# Side-chain replacements in a minibinder against a winged helix DNA-binding protein

The target was a winged helix DNA-binding protein from Oscillospiraceae.

Target sequence: MTEEQIELKSEEYVSVRYMQYSLYEKYAKKFGLGYKSLFVLRMLYTLPEGCTQNDICRSSVITKQTVSAIMKSYLSKGYISMEEITSDRRNKLVKLTEEGRKYADQIIPTIIDAEHQSMAMLGEEKINEMIGLCTRYAENLKTLIK

Starting binder sequence: EEEELAKDLPPLFEYFIERDGRPENKADYGILEKVLSLDESQFESERERALFRAFAEFAREILEEYNR

Here is the predicted structure of the unmutated complex.
Amino acid sequence: MTEEQIELKSEEYVSVRYMQYSLYEKYAKKFGLGYKSLFVLRMLYTLPEGCTQNDICRSSVITKQTVSAIMKSYLSKGYISMEEITSDRRNKLVKLTEEGRKYADQIIPTIIDAEHQSMAMLGEEKINEMIGLCTRYAENLKTLIK
Amino acid sequence: EEEELAKDLPPLFEYFIERDGRPENKADYGILEKVLSLDESQFESERERALFRAFAEFAREILEEYNR
């Protein structure tokens, strides 16, 4: 491939990624949320037994400081509860409350259904191929961006 | 006005959350300093006070990190 062909494909790829992000961001805005707050809400919704703040940080690119701010915002609204786990006070278990789950029920199922239907349209082989290619591309960038 | 600021706290908090707390300009720093100048007793409900405490803690952390 020529440099020009690579650049055109690179621009096309970036545009697709921004389109996907923009769809989530615009949807979240309807509920007074940004993308990062929506992501955390979705994660808690799919984990009824809860998770820790460290789990959220490890599964996302959101900083520890920002995850903590999101958690405290949801706590202030009554949407989550936080419990100490045995002897580690810094690593609290976070779960949606009944009120938080009712709130999330208005928001998250639409996203999950759309994601599931979009993946189903691709089929298992194409899903695995897409994930594998995106993963390899991300690993290439990781070694090349210094 | 403290009562008007209480109505503005949730969208301002989301604004800074979306930016990972990074203030971009003098107006952003002004908002953070304004939040820290308030006292929680100025808010009527416990949920409003809890939201204020959360945002104030975040604002303090941001200013300590970026204003130095």

However plausible they appear, the structures and binding effects described here were all computed rather than measured.

## 1. Candidate E18M+R19L+R47K

E18M+R19L+R47K was examined, and the prediction was weaker binding than for the starting design, which remained the running best. In helix 1, binder Glu18 had rested against target Gly34 and Tyr35 and hydrogen-bonded to the backbone of Tyr35 and Lys36. Methionine kept only the bond from its own backbone to target Lys36. Binder Leu19 gave up a marginal contact, Lys47 retained the salt bridge to target Glu99 but left target Lys77, and binder Asp20 traded its salt bridge for other contacts. Losing the carboxylate at position 18 was a plausible cause, although it was not isolated.

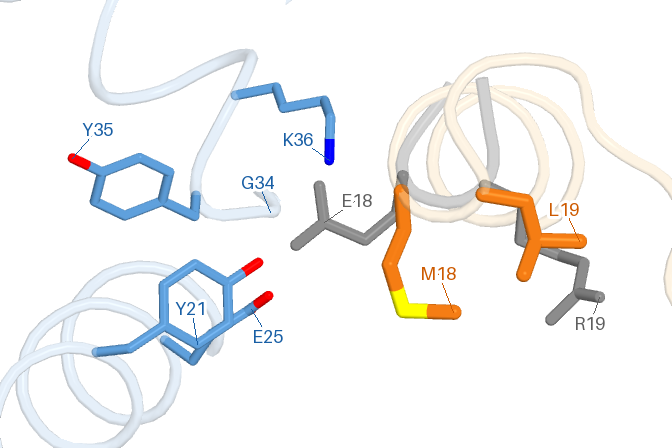
E18M and R19L near target Tyr21, Gly34, Tyr35 and Lys36, with old side chains in gray, new ones in orange and target residues in blue. In every panel, a dashed line is a polar contact in that particular model; the description keeps to bonds found in a majority of the models.

## 2. Candidate E14D

Relative to the running best, E14D made a far poorer predicted binder and was discarded. Binder Glu14, in helix 1, had lain against target Leu33 and hydrogen-bonded to Ser37 and the Gly34 backbone. The variant could not be placed reliably on the target. Aspartate keeps the charge but is one methylene shorter, which suggested that reach mattered here.

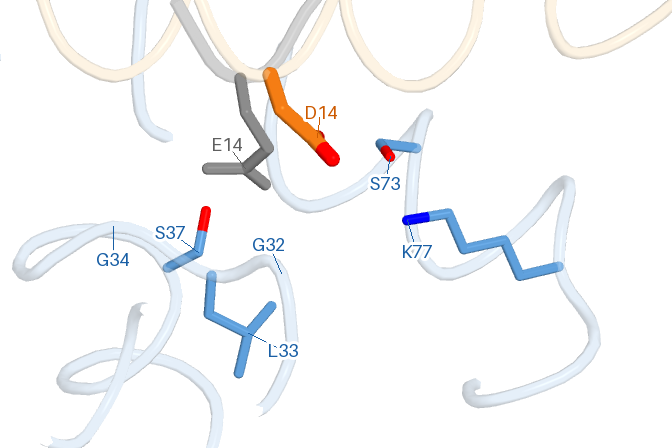
E14D beside target Gly32, Leu33, Gly34 and Ser37.

## 3. Candidate E57N

Variant E57N gave a predicted loss of affinity and was not kept. In helix 3, binder Glu57 had packed against target Lys72 and formed a salt bridge with it. The shorter, neutral asparagine only grazed that lysine, so the missing charge pair probably accounted for the loss.

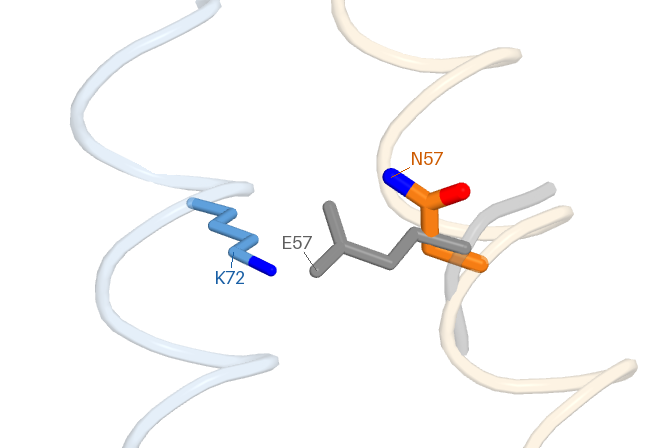
E57N beside target Lys72.

## 4. Candidate L51Y

For the L51Y variant, the modelled strength of binding grew, and it became the running best. Binder Leu51, in helix 3, had made only glancing contact with target Ser73 and Ser76, whereas tyrosine settled against target Lys77. An aromatic ring offers a broad face to the aliphatic stretch of a lysine, and this added packing likely supplied the gain.

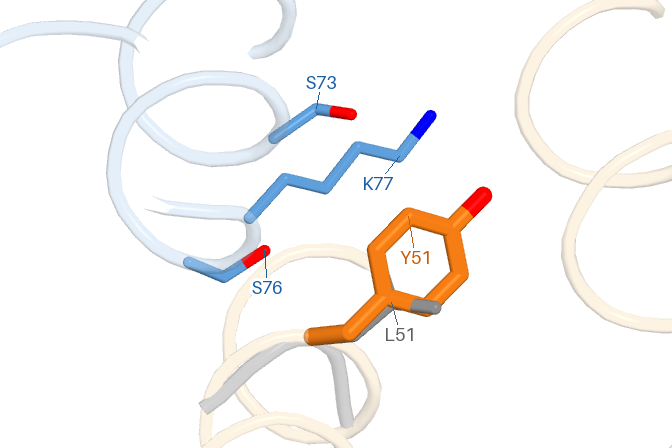
L51Y with target Ser73, Ser76 and Lys77.

## 5. Candidate E57F

When E57F was assessed, the prediction was greatly reduced binding, and it was dropped. The salt bridge from binder Glu57 to target Lys72 was no longer possible, and no dependable bound arrangement emerged. A bulky ring apparently could not stand in for an acid opposite this lysine.

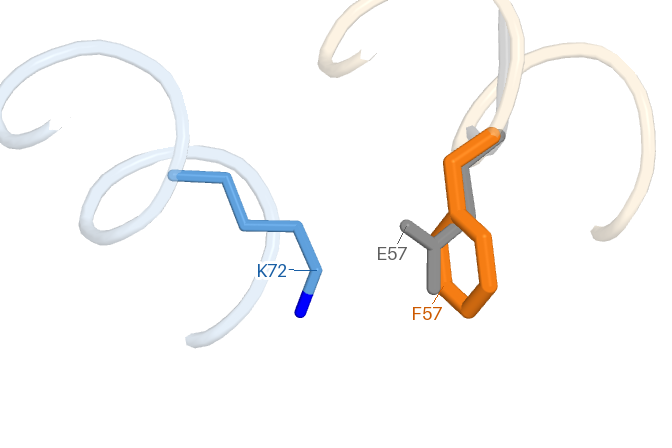
E57F beside target Lys72.

## 6. Candidate R47Q+A54G+F58A

Compared with the running best, R47Q+A54G+F58A was expected to bind far more poorly and was rejected. Along helix 3, binder Arg47 had engaged target Lys77 and Glu99, binder Ala54 had met target Lys72, and binder Phe58 had covered target Gln65 and Ala69. The variant's position on the target was uncertain. Lost charge, lost nonpolar surface and a helix-loosening glycine could each have contributed.

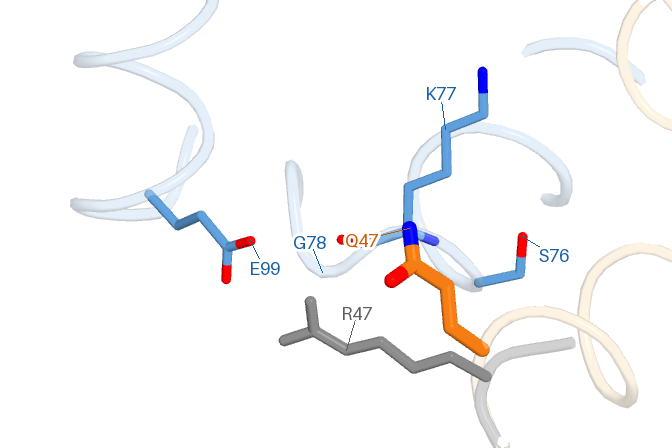
R47Q, overlaid on the earlier design's pose, with target Ser76, Lys77, Gly78 and Glu99.

## 7. Candidate A50S

Variant A50S showed a loss of computed affinity and was set aside. Both alanine and serine at this helix 3 position sat against target Ser76, but binder Arg47 stopped packing against target Lys77. A hydroxyl may have been unwelcome in this close contact, though the contacts did not clearly explain the result.

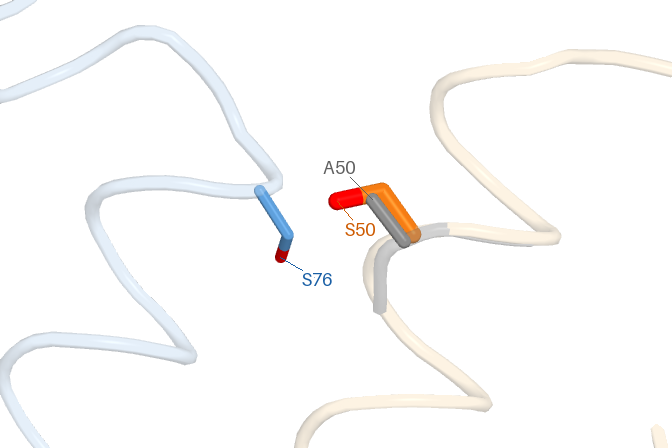
A50S beside target Ser76.

## 8. Candidate E18Y+E61L

For the E18Y+E61L variant, predicted binding strength shrank sharply, leaving the running best unchanged. Binder Tyr18 kept only its backbone bond to target Lys36. Gone were the glutamate's packing and its hydrogen bonds to target Tyr21 and the backbone of Tyr35 and Lys36. Removing a like charge near target Glu25 evidently did not compensate. Binder position 61, in helix 3, merely brushed target Gln65 before and after, making position 18 the likelier cause.

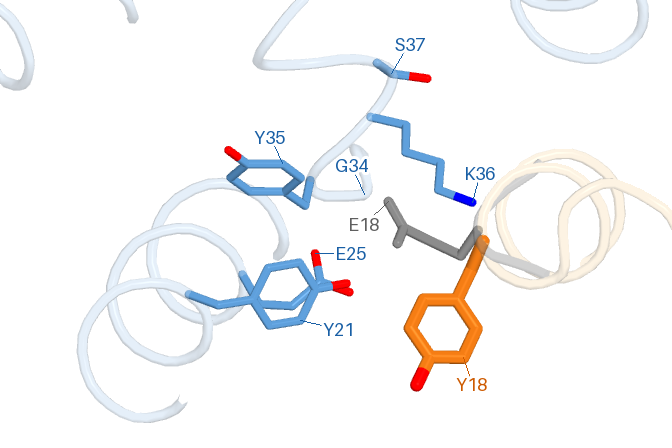
E18Y among target Tyr21, Glu25, Gly34, Tyr35 and Lys36.

## 9. Candidate R47Y

R47Y was evaluated, with a prediction of much weaker binding, and was not adopted. Binder Arg47 had formed a salt bridge with target Glu99 while lying along target Lys77 and hydrogen-bonding to its backbone. Tyrosine managed only a faint contact with target Ser76, suggesting that the site called for a flexible, positively charged side chain.

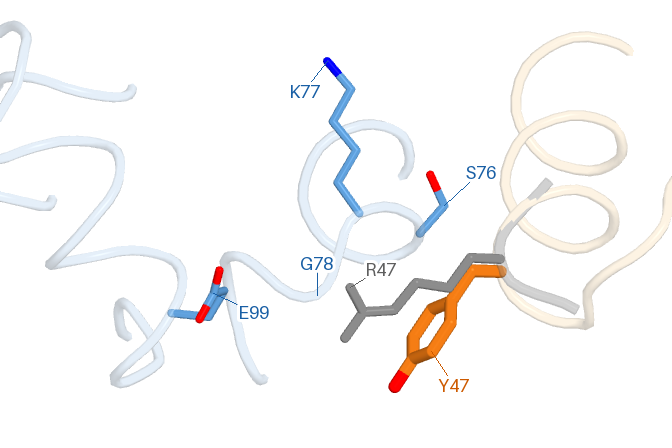
R47Y with target Ser76, Lys77, Gly78 and Glu99.

## 10. Candidate E14D+R47I

Against the running best, E14D+R47I produced a much poorer modelled binder and was discarded. No trustworthy complex was obtained. Shortening binder Glu14 had already been damaging alone, so any further cost of isoleucine, which cannot form a salt bridge with target Glu99, could not be separated out.

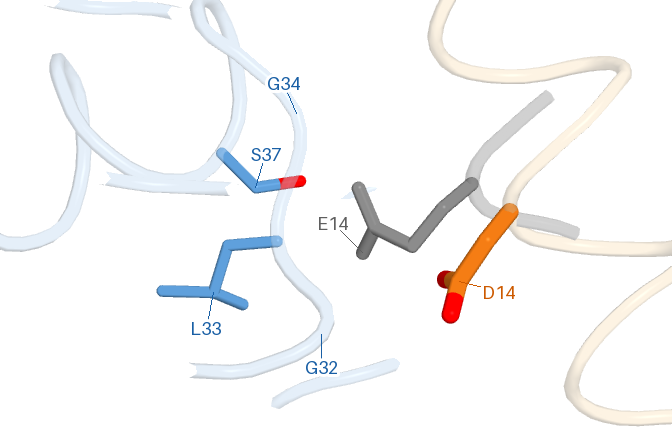
E14D near target Gly32, Leu33, Gly34 and Ser37.

## 11. Candidate P10N+Q42V+E57D

Variant P10N+Q42V+E57D brought a predicted gain in affinity, and all three replacements were carried forward. In helix 1, binder Pro10 had lacked a lasting target contact, whereas asparagine hydrogen-bonded to the backbone of target Gly32. Binder loop position 42 made no persistent contact in either form. Binder Asp57 lost the packing against target Lys72 but kept the salt bridge, consistent with charge mattering more than length there. The new hydrogen bond was a plausible contributor, but no replacement was tested alone.

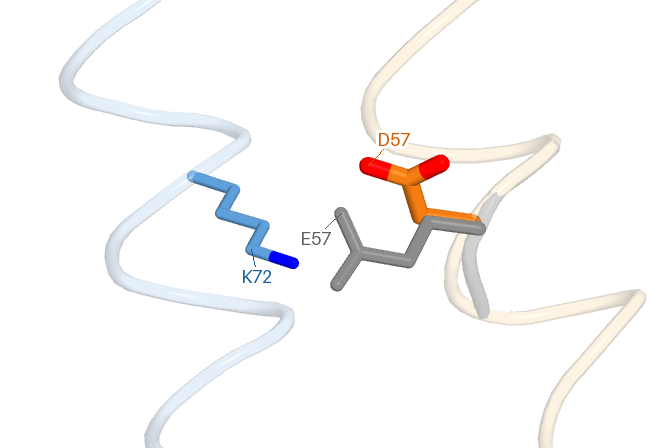
E57D beside target Lys72.

## 12. Candidate D20E

For the D20E variant, computed binding strength persisted at about the same level, so aspartate stayed. Binder Asp20, in a loop, had formed a salt bridge with target Lys36, touched Thr63 and hydrogen-bonded to Thr66. Glutamate spread across target Lys36, Ile62, Thr63 and Thr66 and added hydrogen bonding to Thr63, but lacked the salt bridge. The gains and the loss appeared to cancel.

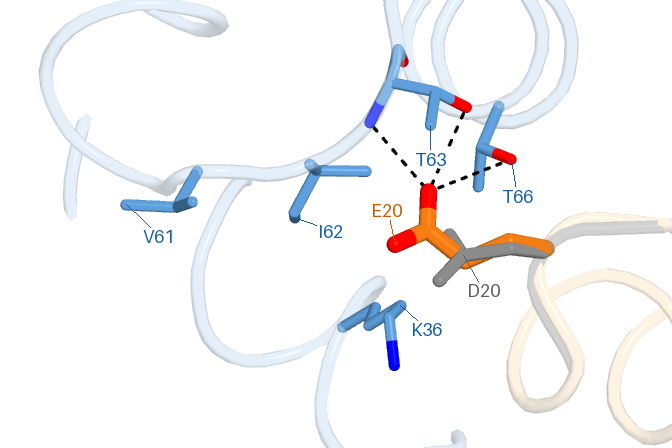
D20E with target Lys36, Ile62, Thr63 and Thr66.

## 13. Candidate R47K

R47K was examined alone, and the prediction was essentially unchanged binding, so arginine was retained. Binder Lys47 lost the hydrogen bond to the backbone of target Lys77 but preserved the salt bridge with target Glu99. Positive charge thus seemed the main requirement, and the first candidate's loss more likely arose from its other replacements.

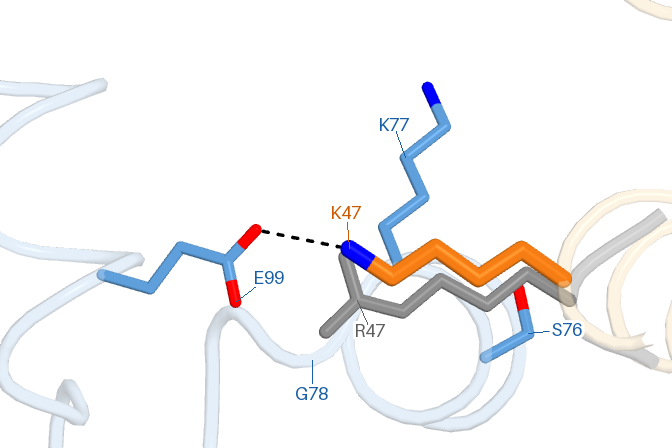
R47K with target Ser76, Lys77, Gly78 and Glu99.

## 14. Candidate I17Y+G21L+I62F

Relative to the running best, I17Y+G21L+I62F made a far weaker predicted binder and was rejected. Binder Ile17, in helix 1, had made a hydrophobic contact with target Ile70. The binder's loop residue Gly21 and helix 3 residue Ile62 had only skimmed target Thr66 and Gln65, respectively. Every replacement added bulk, so crowding was possible, but without a reliable bound model the cause remained open.

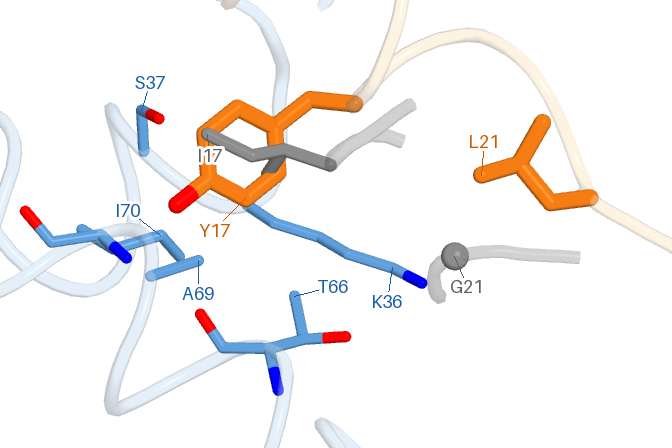
I17Y and G21L, overlaid on the earlier design's pose, with target Lys36, Thr66, Ala69 and Ile70.

## 15. Candidate E14D+R47E

Variant E14D+R47E led to a large predicted loss of affinity and was dropped. Binder Asp14 scarcely reached target Gly32 and Ser37, and binder Asn10 lost its bond to target Gly32. Binder Glu47 reversed the charge that had paired with target Glu99 and only grazed target Ser76 and Lys77. New contacts from binder Asp20 and Phe58 apparently could not offset these losses.

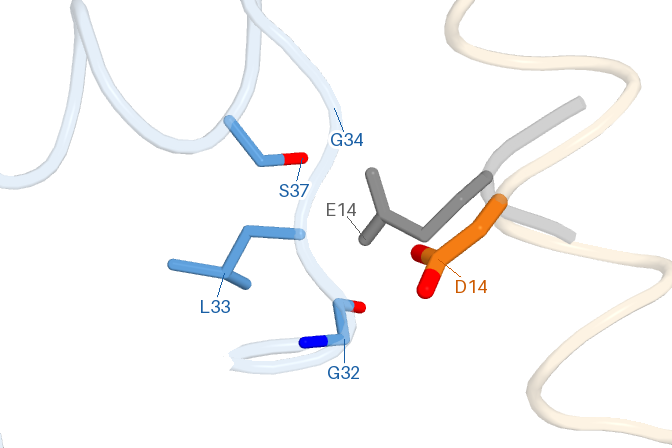
E14D alongside target Gly32, Leu33, Gly34 and Ser37.

## 16. Candidate P23I+E65Q

For the P23I+E65Q variant, the expected strength of binding rose, and both replacements entered the running best. In helix 3, binder Glu65 had hardly met the target's Gln65, whereas the new glutamine hydrogen-bonded to it. Amides can both donate and accept hydrogen bonds, which may have suited this pairing. Binder loop position 23 had no stable target contact before or after, although an indirect contribution could not be excluded.

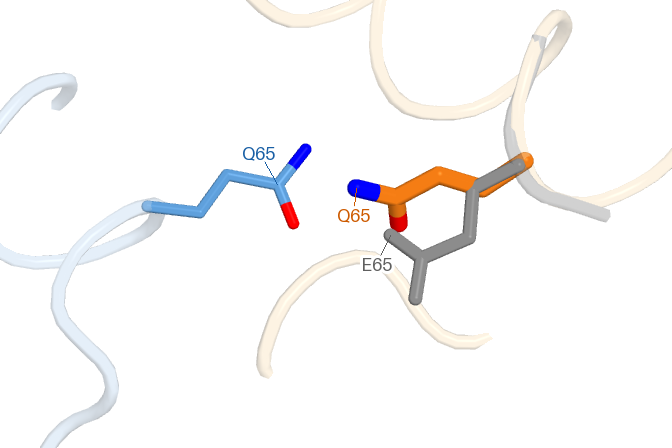
Binder replacement E65Q beside the target's Gln65.

## 17. Candidate E18V+E61T

On assessment of E18V+E61T, the prediction was severely reduced binding, and neither replacement was kept. Binder Glu18 had held its network around target Tyr21, Tyr35 and Lys36, and binder Glu61 by now lay against target Gln65 and hydrogen-bonded to it. The variant had no well-defined bound position. The short, branched side chains probably could not reach those partners, and both types tend to be less favorable in helices.

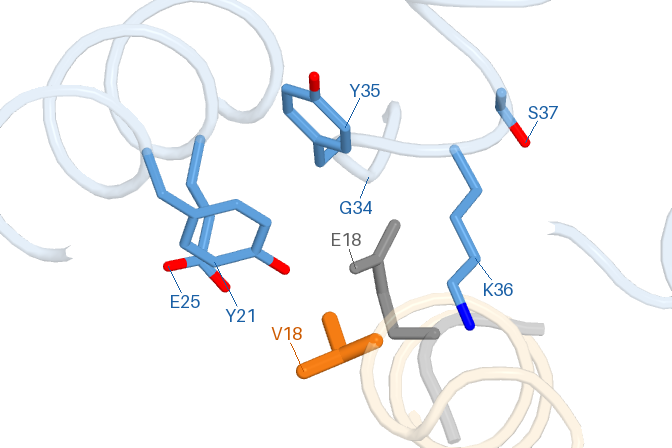
E18V, overlaid on the earlier design's pose, with target Tyr21, Gly34, Tyr35 and Lys36.

## 18. Candidate Y29K

Compared with the running best, Y29K yielded a poorer predicted binder and was not adopted. Neither residue at this position in binder helix 2 contacted the target consistently, so the interface did not explain the loss. An effect on the binder's own fold was possible.

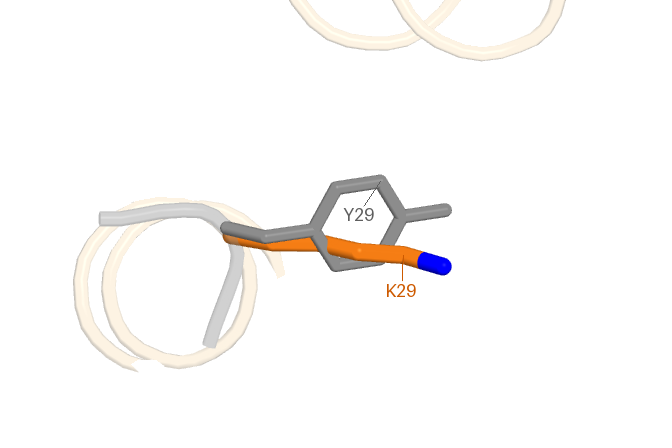
Y29K, with no target residue near enough to be drawn.

## Final design and target preferences

The overall best was candidate 16, carrying P10N+P23I+Q42V+L51Y+E57D+E65Q. It was predicted to bind far better than the starting design, and its interface was modelled with confidence.

Final binder sequence: EEEELAKDLNPLFEYFIERDGRIENKADYGILEKVLSLDESVFESERERAYFRAFADFAREILEQYNR

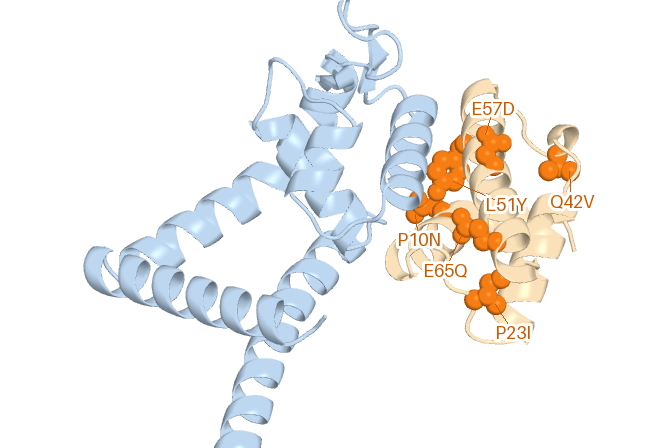
The final complex, with the target in pale blue, the binder in pale orange and side chains that differ from the start as orange spheres.

In binder helix 1, the predictions favored glutamate at positions 14 and 18, apparently for its ability to reach and hydrogen-bond to the target segment from Gly34 to Ser37. In helix 3, they favored arginine or lysine at 47 opposite target Glu99, an acid at 57 opposite target Lys72, tyrosine at 51 against target Lys77, and alanine over serine at 50. Binder loop position 20 accepted either acid.

Binder Phe13, Ile17, Ala54 and Phe58 supplied nonpolar packing along the target helix from Gln65 to Ser73, while binder Asn10, Glu61 and Gln65 added hydrogen bonds. None of these positions was tested individually.

The predictions argued against shortening binder Glu14 and against removing the charge at 47 or 57. They also disfavored combinations that replaced binder Glu18, trimmed the contact face of helix 3, or enlarged positions 17, 21 and 62. Even away from the interface, binder Tyr29 was preferred to lysine.